# Side-chain substitutions in a minibinder against RsmD

The target was the 16S rRNA (guanine(966)-N(2))-methyltransferase RsmD from Bacteria division WOR-3.

Target sequence: MRVSSGRYKGRELEYPRAGLRPTKAITRQAMFNIIGTRVRGARACDLYAGGGSLGIEALSRGAASVVFIEQQATVLRFLRANVRGLPDATVIRGDVLRVLKKLADAGFDLVLADPPYLHELVQATIDRSAEFGVLGPDGWFVAEHHRREMPLAPAGWEMVKQGDYGDTMVSVMRRMA

Starting binder sequence: DPIIVEFSKRTEDARAVLRQIFGDEADSIKVAPRPDEDGRTVFAVDEEAEEFLEDEEEEEELQ

Structure prediction before any mutation:
């Protein structure tokens, strides 16, 4: 899998043959088309980072920094290899829902999330991010999720956009002013 | 379920980065450097993570 645009365009990312899927190139492109220039200079967070395809794409497109969160040791081997040597990449090993508490009031400009499908993690992740103030006042929370797991904006947040790509959806939320 | 922070390359001001990420809690985070060719630095966020990293160091010494 390759970084599609920006400073690291063409960088090859390592993924195992099974068990860890990269975000599909079409969906990743759609997410970053929606994000647009908001990525430039953003302090970003990549929840459920997997091999890091979303966060590394953000760095390539001009994010100031990315914090990657991933729990599984076998996945982390690929994430570490893929981010090796990239400036402004921080990896947090841990359960996303527990790590979000430690990120209280971090105020990220961009939060990217691609949780495992159909495990009831999309809404839980959004709710915990809102509870702990992980998203900054002008930030966007961008989630890839299954069409059967449609999230609701929690109190104080609003849905900005939703993209339909078949079984895969992209939902964008922000804090209300 | 340890929470461990790793930098992708050598970071000269790791404490500043930790404060940007964790706020006031950053000052209680212990450093457990794991030198390699890229200068990766590892930080334990809680007691479970400290214990986990100590176990890894013992295993590496035995190799």
């Amino acid at each position: 899998m390759r970084v599609s645009s920006g400073r690291y365009k063409g960088r090859e990312l390592e993924y195992p043959r099974a068990g860890l899927r990269p975000t599909k190139a079409i969906t990743r492109q759609a997410m970053f088309n929606i994000i647009g220039t908001r990525v430039r200079g953003a302090r970003a967070c990549d929840l459920y980072a997997g091999g890091g395809s979303l966060g590394i794409e953000a760095l390539s497109r001009g994010a100031a920094s990315v914090v990657f969160i991933e729990q599984q040791a076998t996945v982390l081997r690929f994430l570490r290899a893929n981010v090796r040597g990239l400036p402004d990449a921080t990896v947090i090993r841990g359960d996303v829902l527990r790590v979000l508490k430690k990120l209280a009031d971090a105020g990220f400009d961009l939060v990217l999330a691609d949780p495992p499908y159909l495990h009831e993690l999309v809404q839980a992740t959004i709710d915990r991010s809102a509870e702990f103030g992980v998203l900054g006042p002008d930030g966007w929370f961008v989630a890839e999720h299954h069409r059967r797991e449609m999230p609701l904006a929690p109190a104080g947040w609003e849905m900005v956009k939703q993209g339909d790509y078949g079984d895969t959806m992209v939902s964008v939320m922000r804090r209300m002013a | 379920d340890p929470i461990i922070v790793e930098f992708s390359k050598r970071t000269e001001d790791a404490r500043a980065v930790l404060r940007q990420i964790f706020g006031d809690e950053a000052d209680s985070i212990k450093v457990a450097p794991r030198p390699d060719e890229d200068g990766r630095t590892v930080f334990a966020v809680d007691e479970e993570a400290e214990e986990f990293l100590e176990d890894e160091e013992e295993e590496e010494e035995l190799q």

All structures and binding effects described here came from computational prediction, and none was measured.

## Mutant 1: I to V at position 3

Following the change from I to V at position 3, predicted binding to the target was reduced. In the binder's first strand, I3 had packed against R98 and V99 of a target helix. Valine keeps the branched shape but is one carbon shorter, so it may have filled that space less well. The mutant could not be placed reliably on the target, and the starting design remained the current lead.

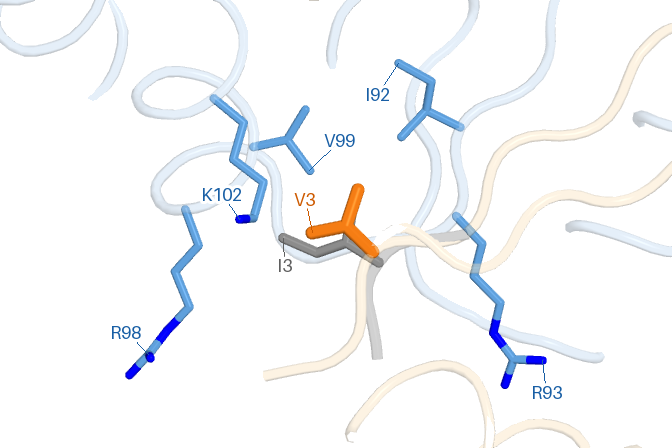
I to V at position 3 near target R98, V99 and K102, with the old side chain gray, the new one orange and target residues blue. In every panel, a dashed line is a polar contact in that particular model; the text counts only contacts that most of the models share.

## Mutant 2: F to D at position 7

The computed consequence of F to D at position 7 was greatly weakened binding. F7, also in the binder's first strand, had rested against target T90. Aspartate replaced a broad nonpolar ring with a small charged group that is costly to shield from water, a plausible reason for the loss. No dependable model of the complex emerged, and F7 stayed.

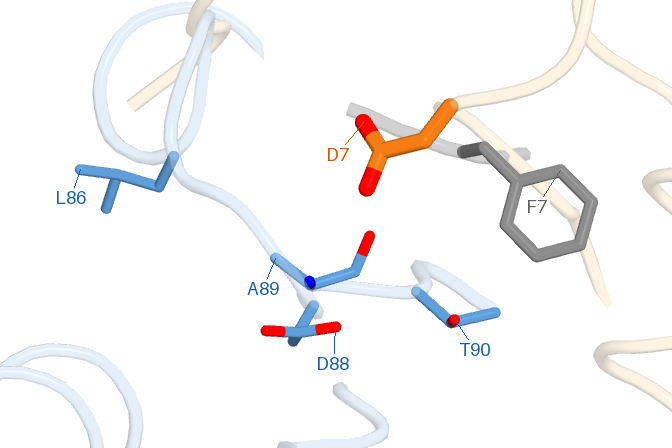
F to D at position 7 near target L86, D88, A89 and T90, with the mutant laid onto the earlier design's pose.

## Mutant 3: I to Y at position 4 and V to F at position 5

With I to Y at position 4 and V to F at position 5, the complex was predicted to be much less stable. Binder I4 had packed on target R93 and shared a backbone hydrogen bond with it, while binder V5 only grazed target T90, V91 and I92. The aromatic rings may have crowded the pairing of binder and target strands. The binding mode was uncertain, however, and neither substitution could be blamed alone. Both were dropped.

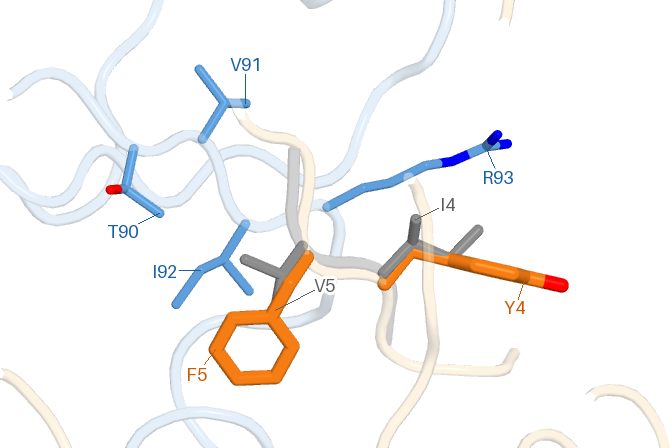
I to Y at position 4 and V to F at position 5, beside target T90, V91, I92 and R93.

## Mutant 4: Q to E at position 20

At first pass, Q to E at position 20 seemed neutral for predicted binding. Q20, in the binder's first helix, had packed on target R43 and made a backbone hydrogen bond to it. Glutamate kept that bond and traded the packing for a salt bridge. Exposed charges already interact well with water, which may explain why pairing them brought no net gain. The current lead kept Q20.

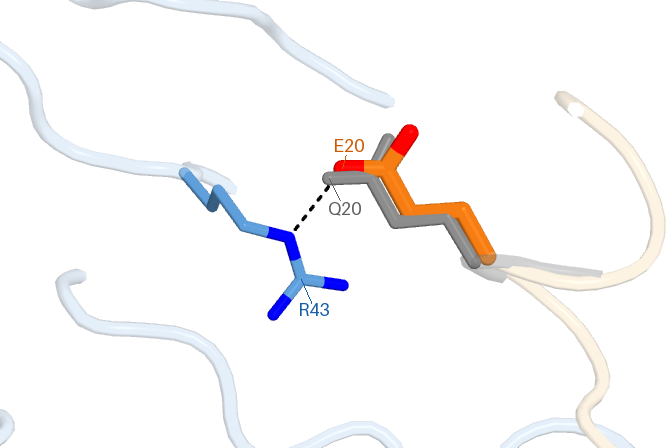
Q to E at position 20, next to target R43.

## Mutant 5: I to L at position 21

The I to L substitution at position 21 left predicted affinity about the same. In the binder's first helix, I21 had packed on target V67 and T90, whereas leucine reached target V67, L103 and F108. Binder V5 gained packing on target I92, but backbone hydrogen bonds from binder S8 to target G85 and binder Q20 to target R43 were lost. This largely nonpolar patch apparently accepted either isomer, and I21 was retained.

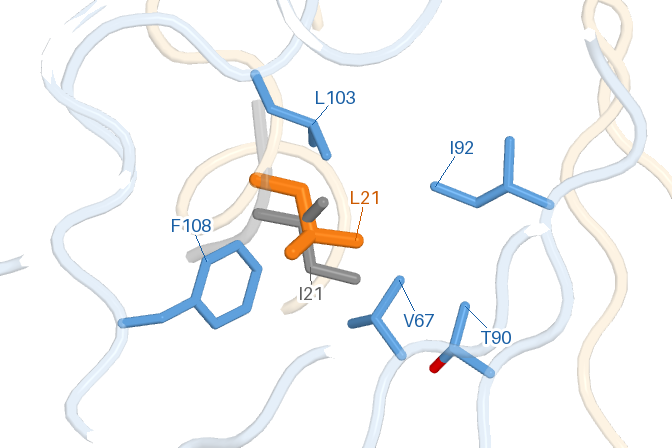
I to L at position 21, among target V67, T90, I92, L103 and F108.

## Mutant 6: I to W at position 3 and D to R at position 36

Given I to W at position 3 and D to R at position 36, the mutant was expected to bind less well than the current lead. Tryptophan may have been too bulky for the place binder I3 occupied against target R98 and V99. Binder D36, in a loop, had no lasting target contact, but arginine there added positive charge opposite an arginine-rich surface. With no trustworthy placement of the mutant, either explanation remained possible. Neither substitution was kept.

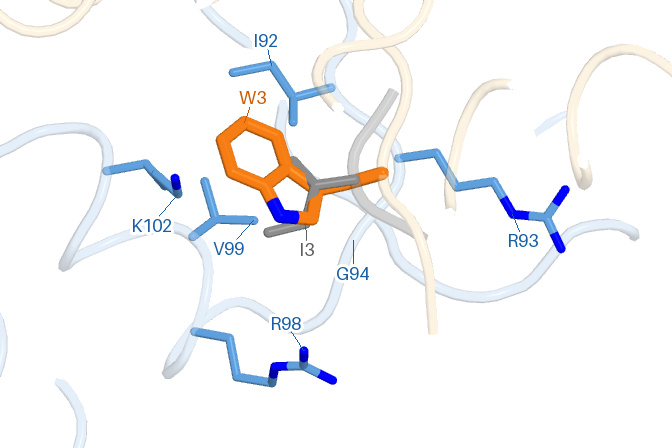
I to W at position 3, near target R93, R98, V99 and K102.

## Mutant 7: D to M at position 1

Following D to M at position 1, modelled binding was essentially unaltered. Both residues made a backbone hydrogen bond from the binder's tip to target R98, an interaction that needs no particular side chain. The backbone bond between binder S8 and target G85 disappeared without evident cost. D1 stayed.

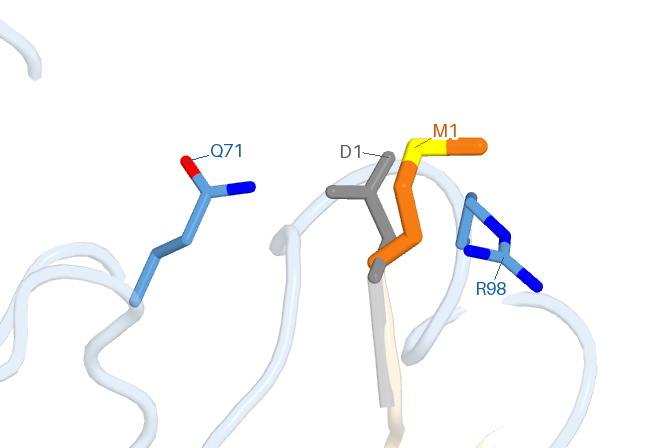
D to M at position 1, near target Q71 and R98.

## Mutant 8: V to E at position 31

The predicted consequence of V to E at position 31 was greatly strengthened binding. Neither residue at this binder loop position held a steady contact with the target. Elsewhere, binder V5 gained packing on target I92 and binder S8 lost its backbone bond to target G85, but both changes had also appeared in the neutral mutant 5. The contacts therefore did not explain the gain. Glutamate may have favored a useful loop conformation or complemented the basic target surface from a distance. This mutant became the current lead.

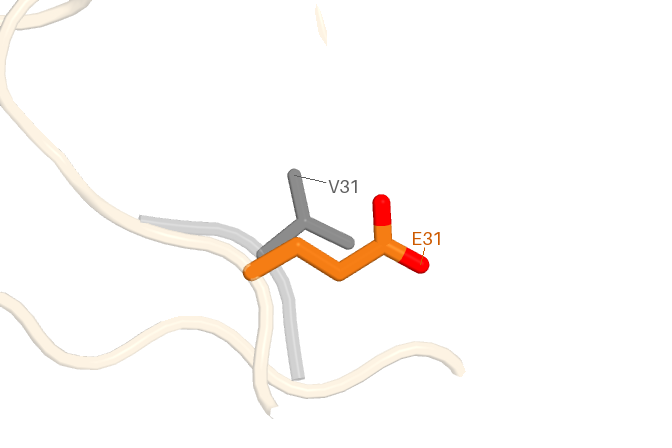
V to E at position 31, with no target residue close enough to be drawn.

## Mutant 9: I to V at position 21 and R to E at position 40

Once the binder acquired I to V at position 21 and R to E at position 40, the modelled complex was less stable. Valine lost isoleucine's packing on target V67 and T90 and only brushed the surrounding patch. Binder R40, in a loop, had packed on target R80 while sitting near the like charges of target R80 and R84. Glutamate removed that repulsion but scarcely reached R80. Binder E6 and R10 gained packing on target R80 and P87, respectively.

Since leucine had been tolerated at position 21, lost nonpolar bulk was a reasonable suspect, although the substitutions were not tested separately. Both were discarded.

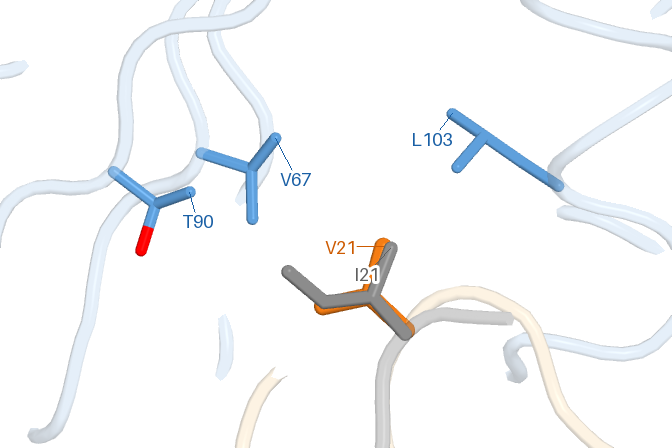
I to V at position 21, facing target V67, T90 and L103.

## Mutant 10: R to E at position 10

On a first look, R to E at position 10 seemed to help predicted binding. R10, in the loop after the binder's first strand, had made no persistent target contact. Glutamate packed against G85 and P87 of a target loop, and binder E6 added packing on target R80. No new salt bridge formed, so the benefit may have come from a closer loop fit and less positive charge near the target's arginines. E10 joined E31 in the current lead.

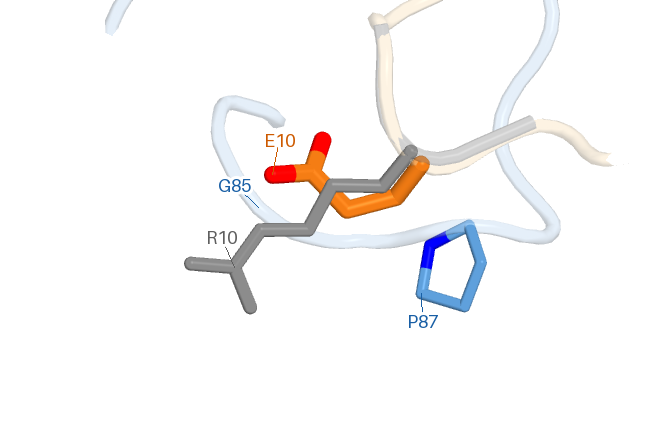
R to E at position 10, beside target G85 and P87.

## Mutant 11: E to Y at position 10

The E to Y substitution at position 10 reduced predicted affinity. Tyrosine lost glutamate's packing on target G85 and P87 and found no stable replacement. Binder S8 and K9 gained contacts around the same target loop, but binder T11 lost a hydrogen bond to the backbone of target P87, and binder V5 no longer packed on target I92. Both arginine and tyrosine had now fared worse than glutamate, suggesting a preference for smaller size, negative charge or both. E10 stayed.

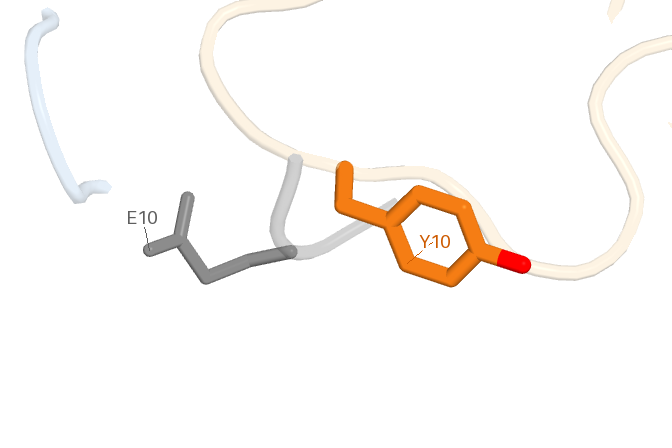
E to Y at position 10, with the old binder laid onto the new pose and no target residue near enough to draw.

## Mutant 12: E to K at position 12

Given E to K at position 12, the mutant was expected to roughly equal the current lead in binding. Neither side chain at this binder loop position engaged the target steadily, and the other contacts held. The charge reversal was tolerated in this background but not adopted.

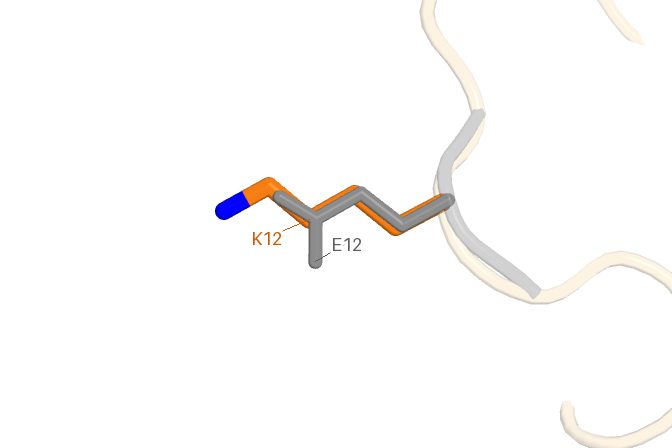
E to K at position 12, with no target residue within drawing range.

## Mutant 13: F to Y at position 52

Following F to Y at position 52, computed binding was little changed. F52, in the binder's third helix, had packed on target R93. Tyrosine, with its added hydroxyl, formed a hydrogen bond to R93 instead, while binder I4 lost its packing on that arginine. The polar gain and packing losses may have cancelled, and F52 remained.

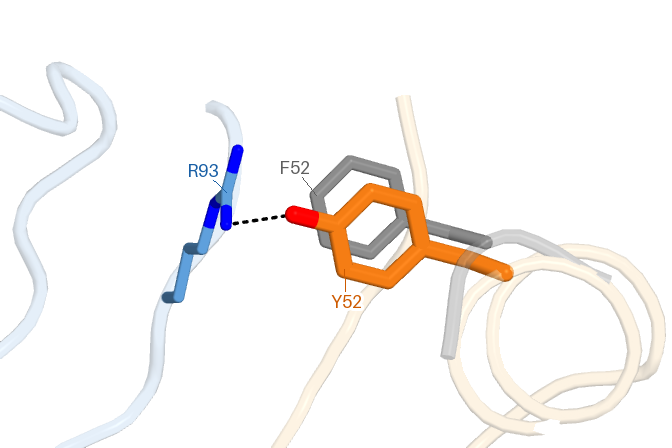
F to Y at position 52, next to target R93.

## Mutant 14: P to L at position 2 and E to Y at position 6

The modelled consequence of P to L at position 2 and E to Y at position 6 was strengthened binding. Near the binder's tip, P2 had only skimmed target R93 and G94, whereas leucine packed on R93. In the first strand, binder E6 had packed on target R80 and formed a salt bridge with it. Tyrosine gave up the bridge but packed on both target R80 and V91, preserving the backbone hydrogen bond to V91. Arginine's aliphatic stem and flat charged end can both support packing, which may have suited the new side chains.

Binder D1 gained packing on target R98, and binder S8 regained packing on target V83 and its backbone bond to target G85. Binder I3, V5 and E10 lost packing on target R98, I92 and G85, respectively. Both substitutions entered the current lead, although this comparison could not divide the credit.

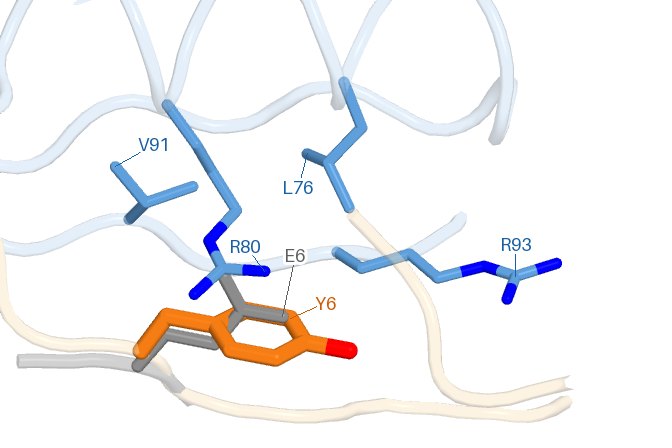
E to Y at position 6, among target L76, R80, V91 and R93.

## Mutant 15: Y to E at position 6

With Y to E at position 6, the complex was predicted to be less stable. Glutamate restored the salt bridge to target R80 and kept the backbone bond to target V91, but lost the ring's packing on both. Binder D1, I4 and S8 also lost packing, while binder V5 and E10 gained some. Because L2 was still present, this reversal isolated a contribution from tyrosine. Covering R80 and V91 appeared more valuable than pairing charges, and Y6 was retained.

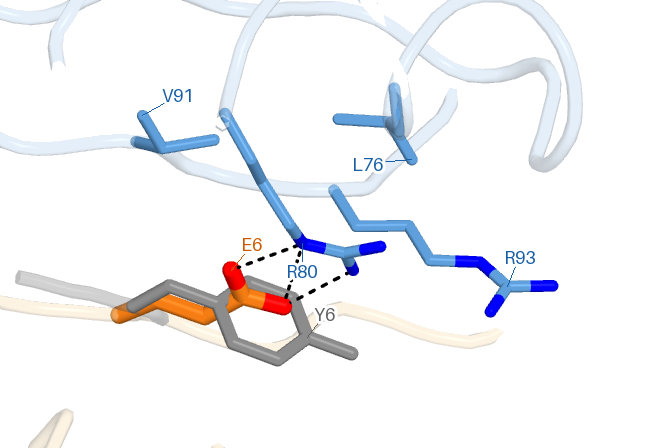
Y to E at position 6, near target L76, R80, V91 and R93.

## Mutant 16: Y to E at position 6 and A to E at position 44

At first pass, Y to E at position 6 with A to E at position 44 seemed to hurt predicted binding severely. Binder E6 packed on target R80 and formed a salt bridge with it, but lacked tyrosine's packing on target V91. Position 44, in the binder's second strand, had no steady target contact with either residue. The binder nevertheless shifted on the target, losing packing through D1, L2 and S8 and gaining it through V5 and E10.

The loss exceeded that of mutant 15, pointing to an added cost from E44, perhaps because a larger, charged residue disturbed the binder's fold. The current lead was unchanged.

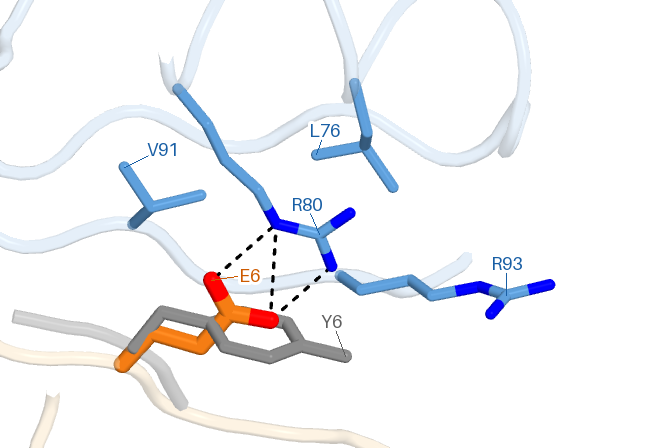
Y to E at position 6 in the double mutant, with target L76, R80, V91 and R93.

## Mutant 17: E to K at position 12

The E to K substitution at position 12, now made in the lead carrying L2 and Y6, lowered predicted affinity. Position 12 still made no lasting target contact. Nearby, binder S8 lost packing on target V83 and hydrogen bonds to the backbone of target G85 and L86, although binder V5 and E10 gained packing. The same substitution had been neutral in mutant 12, so its effect apparently depended on the background, possibly through the seating of the S8 loop. E12 stayed.

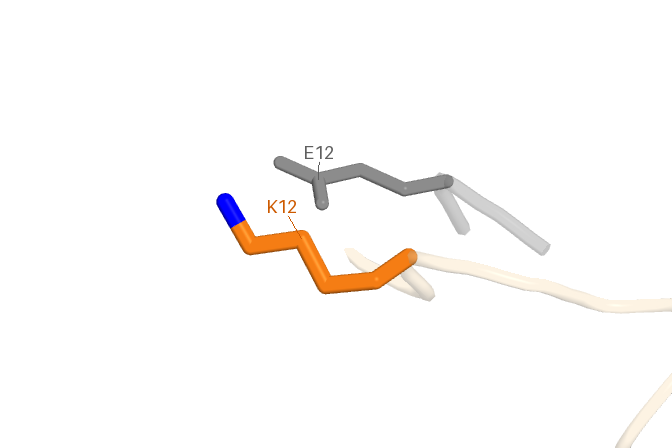
E to K at position 12 in the binder carrying L2 and Y6, with no target residue close enough to show.

## Mutant 18: F to L at position 43 and E to V at position 51

Given F to L at position 43 and E to V at position 51, the mutant was expected to fall far short of the current lead in binding. Neither binder F43, in the second strand, nor binder E51, in the third helix, had touched the target consistently, and the mutant yielded no reliable binding geometry. Direct contacts thus offered no explanation. Leucine might have loosened the binder's internal packing, or valine, a poor helix former, might have destabilized the helix. Neither was carried forward.

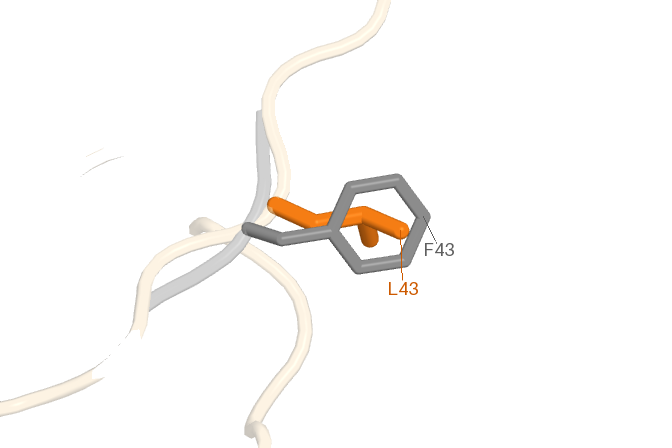
F to L at position 43, with no target residue near enough to appear.

## Mutant 19: Q to E at position 63

Following Q to E at position 63, predicted binding stayed about level. The binder's C-terminal residue made no steady target contact in either form, and binder L2 lost its packing on target R93 without a clear penalty. Extra negative charge at this end offered no evident benefit, so Q63 was kept.

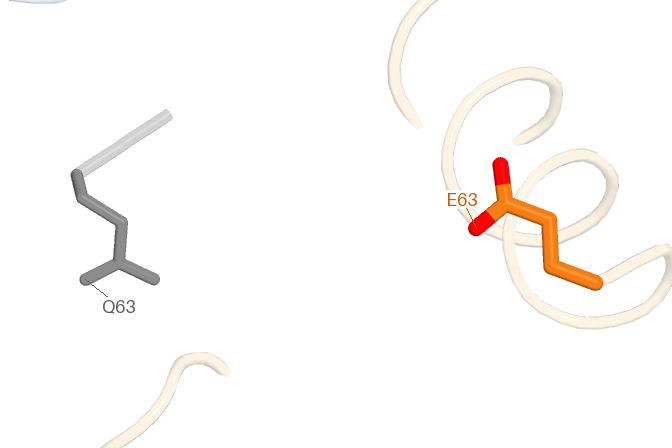
Q to E at position 63, with the old binder laid onto the new pose and no target residue close enough to be drawn.

## The final design

Mutant 14 was the best design overall. It carried P to L at position 2, E to Y at position 6, R to E at position 10 and V to E at position 31. Its interface was modelled with confidence, and it was predicted to bind far better than the starting design.

Final binder sequence: DLIIVYFSKETEDARAVLRQIFGDEADSIKEAPRPDEDGRTVFAVDEEAEEFLEDEEEEEELQ

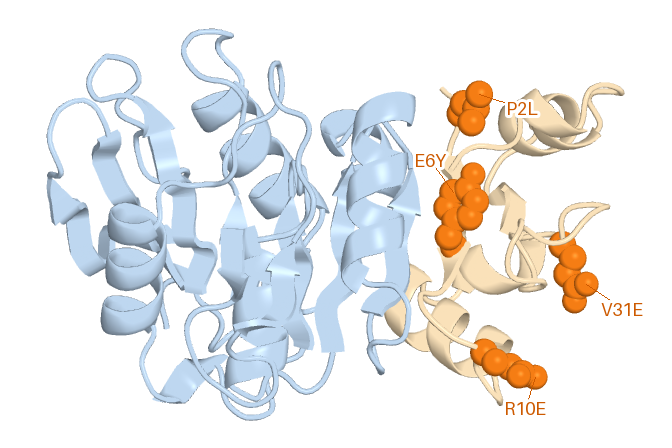
The whole final complex, with the target pale blue, the binder pale orange and side chains that differ from the start shown as orange spheres.

## What this target wanted from a binder

The predictions favored a binder strand paired with the target's strand, through backbone hydrogen bonds from binder I4 and Y6 to target R93 and V91. Binder S8 extended the hydrogen bonding to target G85, L86 and A89. Along this stretch, the preferred side chains were isoleucine at position 3 against target V99, tyrosine at 6 across target R80 and V91, and phenylalanine at 7 on target T90. Binder L2 and I4 packed on target R93, though leucine's own contribution was never isolated.

A second, largely nonpolar patch accepted isoleucine or leucine at binder position 21, beside binder F22 on target I92, K102 and L103. Acidic binder residues met the basic rim in the final model: E25 paired with target K102, D36 with target R80, and E37 and D38 with target R84. Glutamate was also favored at binder positions 10 and 31, although neither held a steady target contact in that model. Added negative charge was no general remedy, since it was neutral at positions 20 and 63 and unfavorable at 6 and 7.

The predictions argued against shortening I3, removing the rings at 6 or 7, and placing tyrosine at 10 or, in the final background, lysine at 12. Paired substitutions cast less specific doubt on aromatics at 3, 4 and 5 and on valine at 21. They also favored caution at positions 43, 44 and 51, where residues without steady target contacts may have supported the fold that presented the interface.